The starting design is a 63-residue minibinder that lays two helices against a fungal (leotiomyceta) protein, mitochondrial monothiol glutaredoxin-5.

Starting binder: PNYSIPARRAIREVMVLLAYQPHLSIREIRQGFQHAIDDLDDPQDKADLRQVRREYVARVKAQ

Target: MWSRSLISSGFRQAARPVTRQTIARPAPFLTTFQNRWLSAQTKEAIEKAVGSAPVVLFMKGTPELPQCGFSRASIQILGLQGVDPEKFAAFNVLEDAELRSGIKEFSDWPTIPQLYIDKEFVGGCDILVSMHQDGSLAKMLEEKNVLAAAEGAEGESKE

Backbone model:
């Protein structure tokens, strides 16, 4: 019986650089099949993660220590856009092979990072860069009301 | 070219990143390709990206 990684409630944060091959997740399952299955438990955990904040990024590493240039660029772009940190969550796929494999199947997108806004997949790093450069990312983030408030007004001045 | 859909997306992701960050060293360029290669599951897709990496690096070195 192959061991199962538990899906951790600590999807956010706690990234370790590099050496992590598997990570304890608080899920009673470990996928024994790659790329062809997305168990109900793995799907449920990903849906919970995607719904944990209005803006969700699955990345390699953490926002404080990105582990690849794609993830670093994505975090930098979200920071430049002024995404409210209270409305943002990041999940380090290097901590959990089931998450890394499952998120690719969940989104039908082969690369990491992956950005979700309001539970909808937006794209990977290339899409994020393109939308940043043409202004459509800024427009989307403003329409979704996920930008940090102007100085002195926290999170409720927009209607 | 006859790249798979996953390989094409990975290649595009690398090329967009490299254009966005124009002062990367050769080592950083290779690392970017390696992260994209690591995301792919199909050995042929990985081999295709390794070839793209070789061609790209050779072009950069020739400048």
């Amino acid at each position: 019986m192959w061991s199962r990684s538990l899906i951790s409630s600590g999807f956010r944060q706690a990234a370790r650089p590099v050496t992590r091959q598997t990570i304890a997740r608080p899920a009673p399952f470990l996928t024994t099949f790659q790329n062809r299955w997305l168990s109900a438990q793995t799907k449920e955990a990903i849906e919970k993660a995607v719904g944990s904040a209005p803006v969700v990024l699955f990345m390699k590493g953490t926002p404080e220590l990105p582990q690849c240039g794609f993830s670093r660029a994505s975090i930098q772009i979200l920071g430049l856009q002024g995404v409210d940190p209270e409305k943002f969550a990041a999940f380090n796929v290097l901590e959990d092979a089931e998450l890394r494999s499952g998120i690719k199947e969940f989104s039908d997108w082969p690369t990491i990072p992956q950005l979700y806004i309001d539970k909808e997949f937006v794209g990977g790093c290339d899409i994020l860069v393109s939308m940043h450069q043409d202004g459509s990312l800024a427009k989307m983030l403003e329409e979704k009301n996920v930008l940090a408030a102007a100085e002195g007004a926290e999170g409720e001045s927009k209607e | 070219p006859n790249y798979s859909i996953p390989a094409r997306r990975a290649i595009r992701e690398v090329m967009v990143l490299l254009a966005y960050q124009p002062h990367l060293s050769i080592r950083e360029i290779r690392q970017g390709f390696q992260h994209a290669i690591d995301d792919l599951d199909d050995p042929q897709d990985k081999a295709d990206l390794r070839q793209v990496r070789r061609e790209y690096v050779a072009r950069v070195k020739a400048q």

Binder residues E13, V14 and L17 of helix 1 and H35 and A36 of helix 2 surround the target's F70. Helix 1 also reaches target W109 and P110 at one end and V129 at the other, while binder D39 and D41 meet a basic patch formed by target K60, R100 and K104.

All structures and binding effects here are predictions, not experimental results. Each trial mutates the template, meaning the best design so far.

## Trial 1: Positions 17 and 41

What do L17->V in helix 1 and D41->S in a loop do together? They are predicted to be harmful, so the template stands. V17 keeps target F70 but trades G69 for C125, and S41 gives up the salt bridge to target K104. Binder H35 and A36 also slip off F70. Either mutation could be responsible.

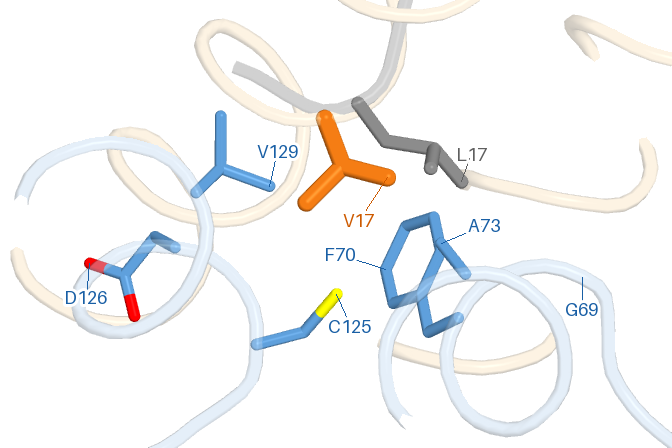
L17->V near target G69, F70 and C125, with the old side chain gray, the new one orange and target residues blue. In every panel, a dashed line is a polar contact in that particular model; the description keeps to bonds found in a majority of the models.

## Trial 2: Positions 35 and 39

How does helix 2 take H35->T with D39->E? The pair is predicted to be strongly deleterious and is dropped. In the template, H35 touches target C68 and F70, while D39 forms salt bridges with target K60 and R100. The variant cannot be placed reliably, so its contacts offer no explanation.

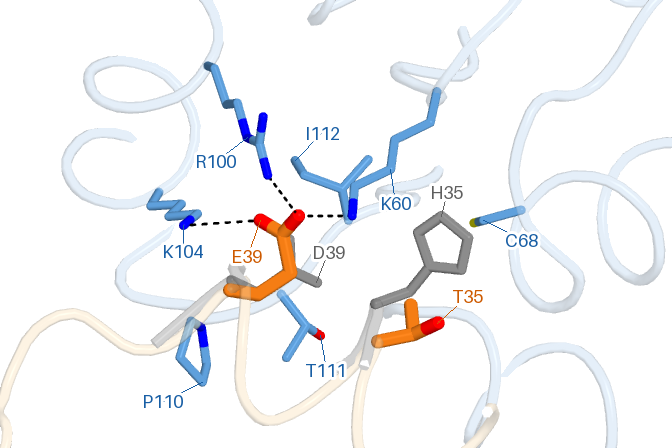
H35->T and D39->E with target K60, C68, R100 and K104.

## Trial 3: Position 35

What about H35->D alone? This is predicted to be highly beneficial and gives the new template. Like histidine, aspartate rests on target C68 and F70, but it hydrogen-bonds to the backbone of target G69, while the backbone bond to K60 lapses. G69 begins a helix, where free backbone NH groups suit a carboxylate, which may explain the gain.

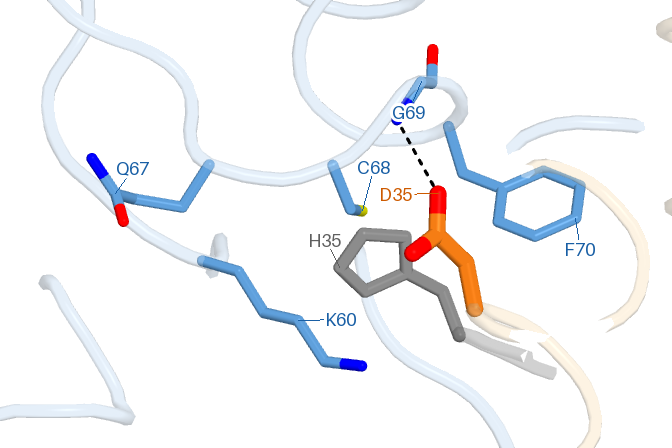
H35->D beside target K60, C68, G69 and F70.

## Trial 4: Position 13

What follows from reversing a charge in helix 1 with E13->K? The mutation is predicted to be very harmful and is discarded. Lysine removes the like-charge pairing with target D126, yet loses the hydrogen bonds to target T111 and the C125 backbone. Binder P6, R9 and R12 lose packing too, suggesting that the longer, positive side chain unsettles the helix.

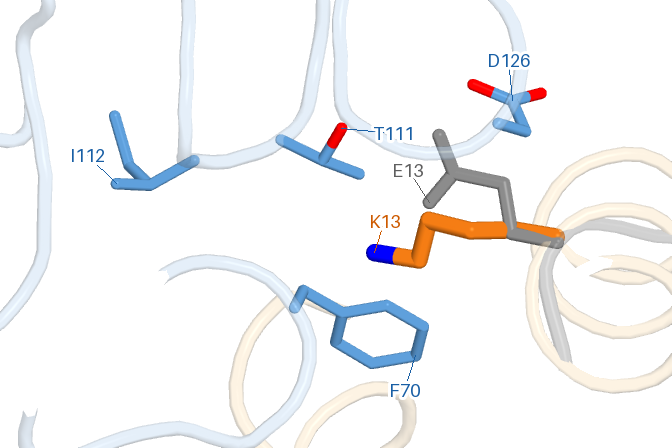
E13->K near target F70, T111 and D126, with the old binder laid onto the new pose.

## Trial 5: Position 9

Does R9->L in helix 1 matter? It is predicted to be neutral, and R9 stays. Both side chains lie against target W109 and P110, so arginine probably contributes through its hydrocarbon stem more than its charge.

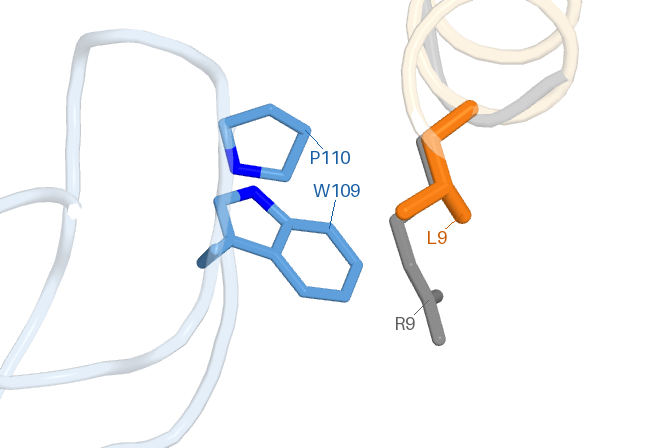
R9->L beside target W109 and P110.

## Trial 6: Position 14

How does V14->H in helix 1 fare? Histidine is predicted to be severely deleterious, so valine remains. Both touch target F70, and the only contact lost is binder R12's packing on target D126, which hardly explains the result. A bulkier, polar ring may fit poorly beside the phenylalanine.

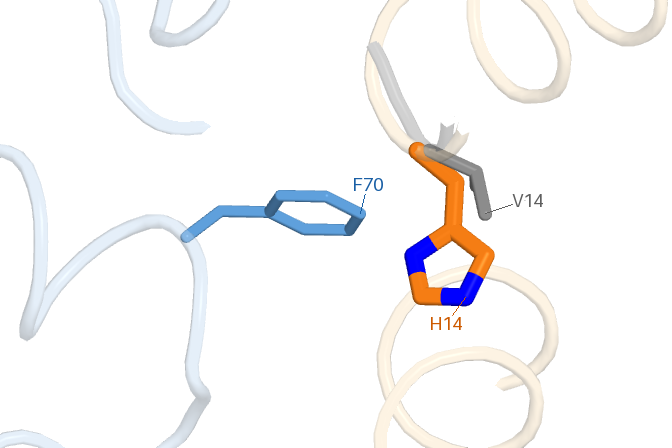
V14->H next to target F70.

## Trial 7: Positions 13 and 39

What if E13->K is combined with D39->E? The combination is predicted to be very harmful and is not kept. No dependable pose emerges to show what becomes of the template's hydrogen bonds to target T111 and I112. E13->K fares badly on its own, so the effect of lengthening the acid at 39 is unresolved.

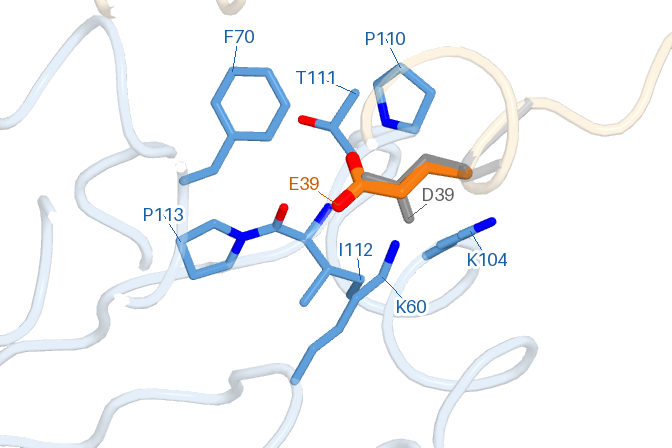
D39->E near target K60, K104 and I112, with the variant laid onto the earlier design's pose.

## Trial 8: Position 21

What does Q21->L do in the loop after helix 1? It is predicted to be helpful and joins the template. Neither residue holds a lasting contact with the target, so the effect is presumably indirect. Binder E13 gains contacts with target C125 and the D126 backbone, and D35 gains a backbone hydrogen bond to target K60, although D39 loses its salt bridge to target R100.

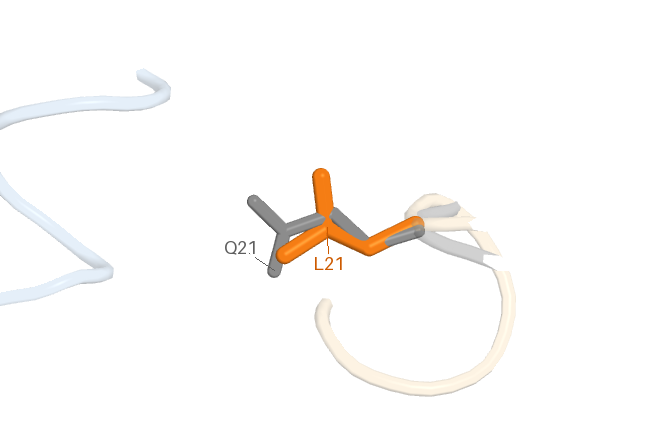
Q21->L, with no target residue near enough to draw.

## Trial 9: Position 39

What happens when D39->G removes a side chain from helix 2? The change is predicted to be strongly deleterious, and D39 is retained. Aspartate pairs with target K60, touches T111 and hydrogen-bonds to the I112 backbone, whereas the glycine variant has no trustworthy placement. Losing the carboxylate probably removes an anchor, and glycine may also loosen the helix.

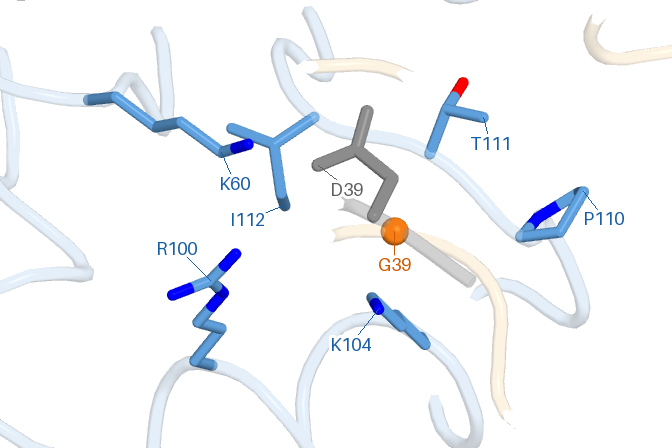
D39->G among target K60, K104, T111 and I112.

## Trial 10: Position 12

Does R12->N in helix 1 shift the balance? It is predicted to be harmless but brings no gain, so the template keeps R12. The salt bridge to target D126 becomes a hydrogen bond, suggesting that an uncharged polar partner is enough.

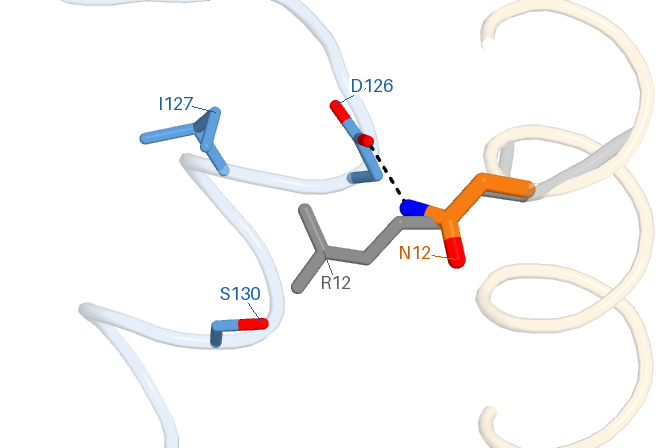
R12->N near target D126, I127 and S130.

## Trial 11: Position 10

What comes of adding a hydroxyl to helix 1 with A10->S? The effect is predicted to be neutral, and A10 stays. Either residue only grazes target T111. Binder D39 gains salt bridges to target R100 and K104 while E13 and L17 shed contacts, changes that may offset each other.

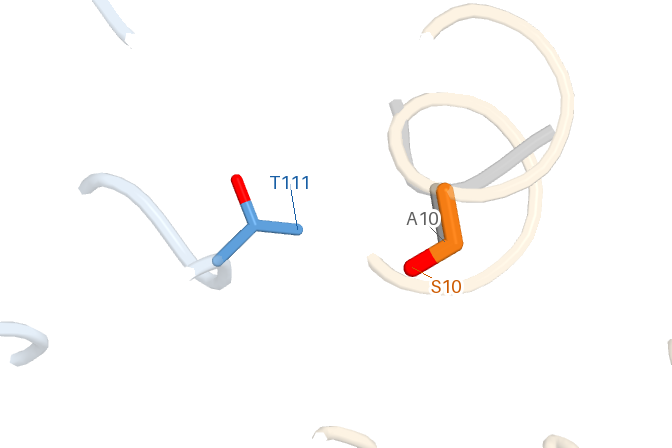
A10->S beside target T111.

## Trial 12: Positions 1 and 32

How do P1->Q at the N-terminus and G32->L in helix 2 turn out? Together they are predicted to be beneficial, and both enter the template. Position 1 makes no consistent target contact before or after. Where glycine only brushes target F70, leucine packs against G69 and F70, and binder L17 moves from target G69 to A73 and C125. Fuller burial of F70 is a plausible cause, though neither mutation is tested alone.

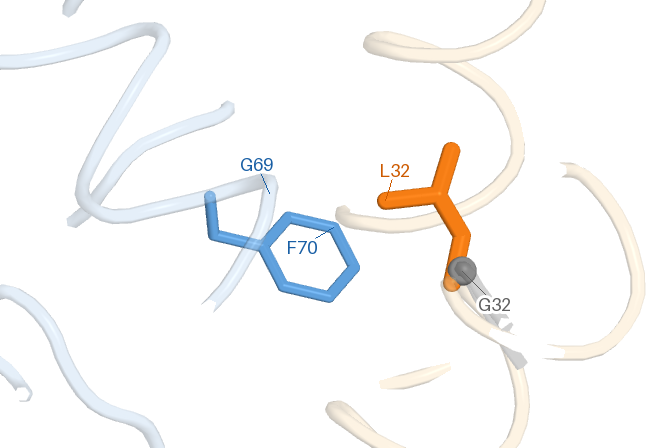
G32->L beside target G69 and F70.

## Trial 13: Positions 12 and 13

What is the effect of R12->K with E13->F? This pair is predicted to be very harmful and is set aside. K12 loses the salt bridge to target D126. F13 reaches target W109 but cannot make glutamate's hydrogen bonds, and binder P6 and V14 lose touch with target P110 and F70, respectively. The ring may crowd helix 1, but K12 could contribute as well.

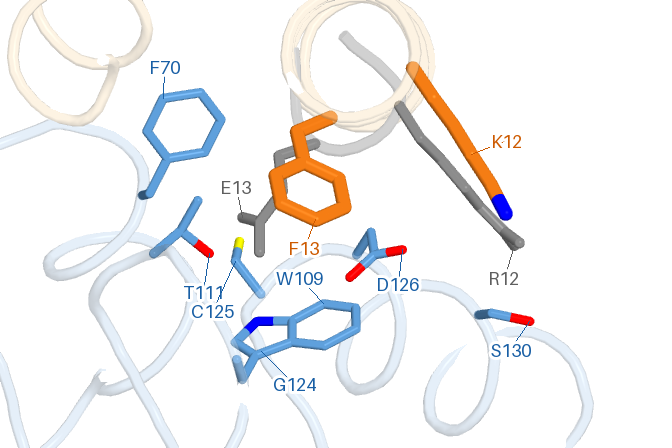
R12->K and E13->F with target F70, W109, T111 and D126.

## Trial 14: Position 13

And shortening the side chain with E13->A? Alanine is predicted to be harmless, though no improvement, and E13 remains. A13 touches only target F70, without the hydrogen bonds to T111 and C125. Those bonds appear dispensable, perhaps because removing glutamate also relieves repulsion from target D126.

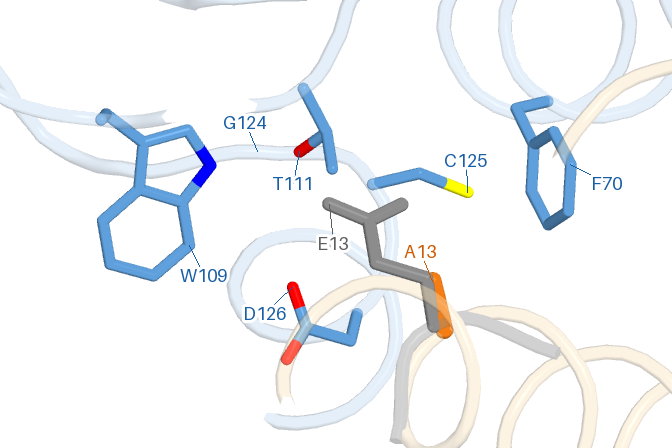
E13->A near target F70, T111, C125 and D126.

## Trial 15: Position 13

How does E13->Y compare? Tyrosine is predicted to be highly deleterious, leaving the template unchanged. It loses the bond to the target's C125 backbone but hydrogen-bonds to W109 and T111, while binder P6, R9 and R12 lose packing, as they do with lysine. Since alanine is tolerated, excess size is the likeliest problem at this position.

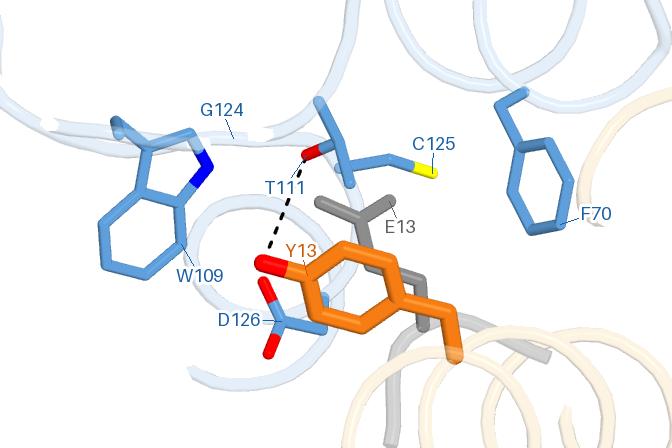
E13->Y among target F70, W109, T111 and D126.

## Trial 16: Positions 16 and 36

What do V16->K in helix 1 and A36->V in helix 2 bring? They are predicted to be neutral as a pair and are not adopted. K16 preserves the packing on target D126 and V129 and adds a hydrogen bond to S130, while V36 meets target F70 as alanine does. Lost contacts from binder R12 and D38 may cancel any gain.

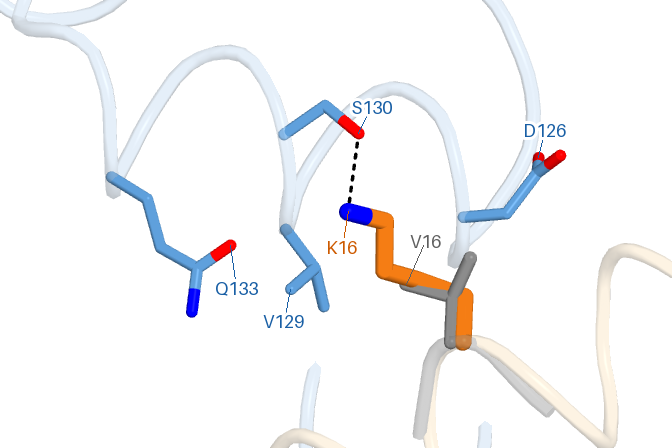
V16->K near target D126, V129, S130 and Q133.

## What this target favors

The best design carries P1->Q, Q21->L, G32->L and H35->D. It is predicted to be far better than the start, with a confidently modelled interface.

Final binder: QNYSIPARRAIREVMVLLAYLPHLSIREIRQLFQDAIDDLDDPQDKADLRQVRREYVARVKAQ

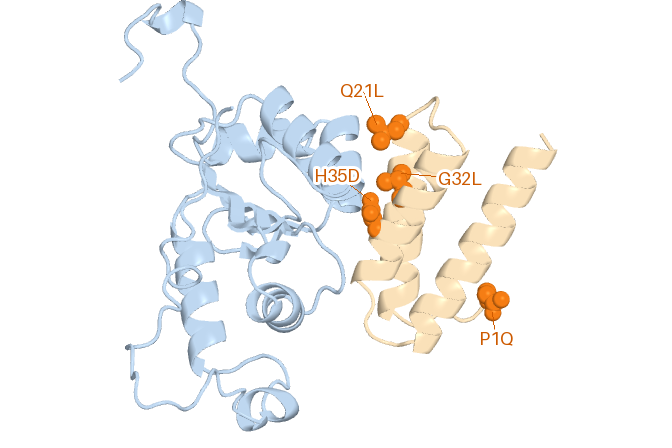
The final complex, with the target pale blue, the binder pale orange and side chains that differ from the start as orange spheres.

The predictions favor a nonpolar enclosure for target F70, built from binder V14, L17, L32 and A36. Beside it, they favor two aspartates on helix 2: D35 for the target's G69 backbone, and D39 for its K60 and I112 backbone. Binder P6 and Y20 extend the packing at either end of helix 1 but are untested, and leucine is preferred to glutamine at loop position 21 despite making no steady contact.

There is latitude at binder position 9 for arginine or leucine, at 10 for alanine or serine, and at 12 for a hydrogen-bond donor facing target D126. K16 and V36 are tolerated together. Position 13 accepts glutamate or alanine, apparently because both let helix 1 sit close.

The predictions disfavor lysine or a large aromatic ring at 13, histidine at 14 and glycine at 39. They also disfavor V17 with S41, and T35 with E39, although the effects within each pair cannot be separated.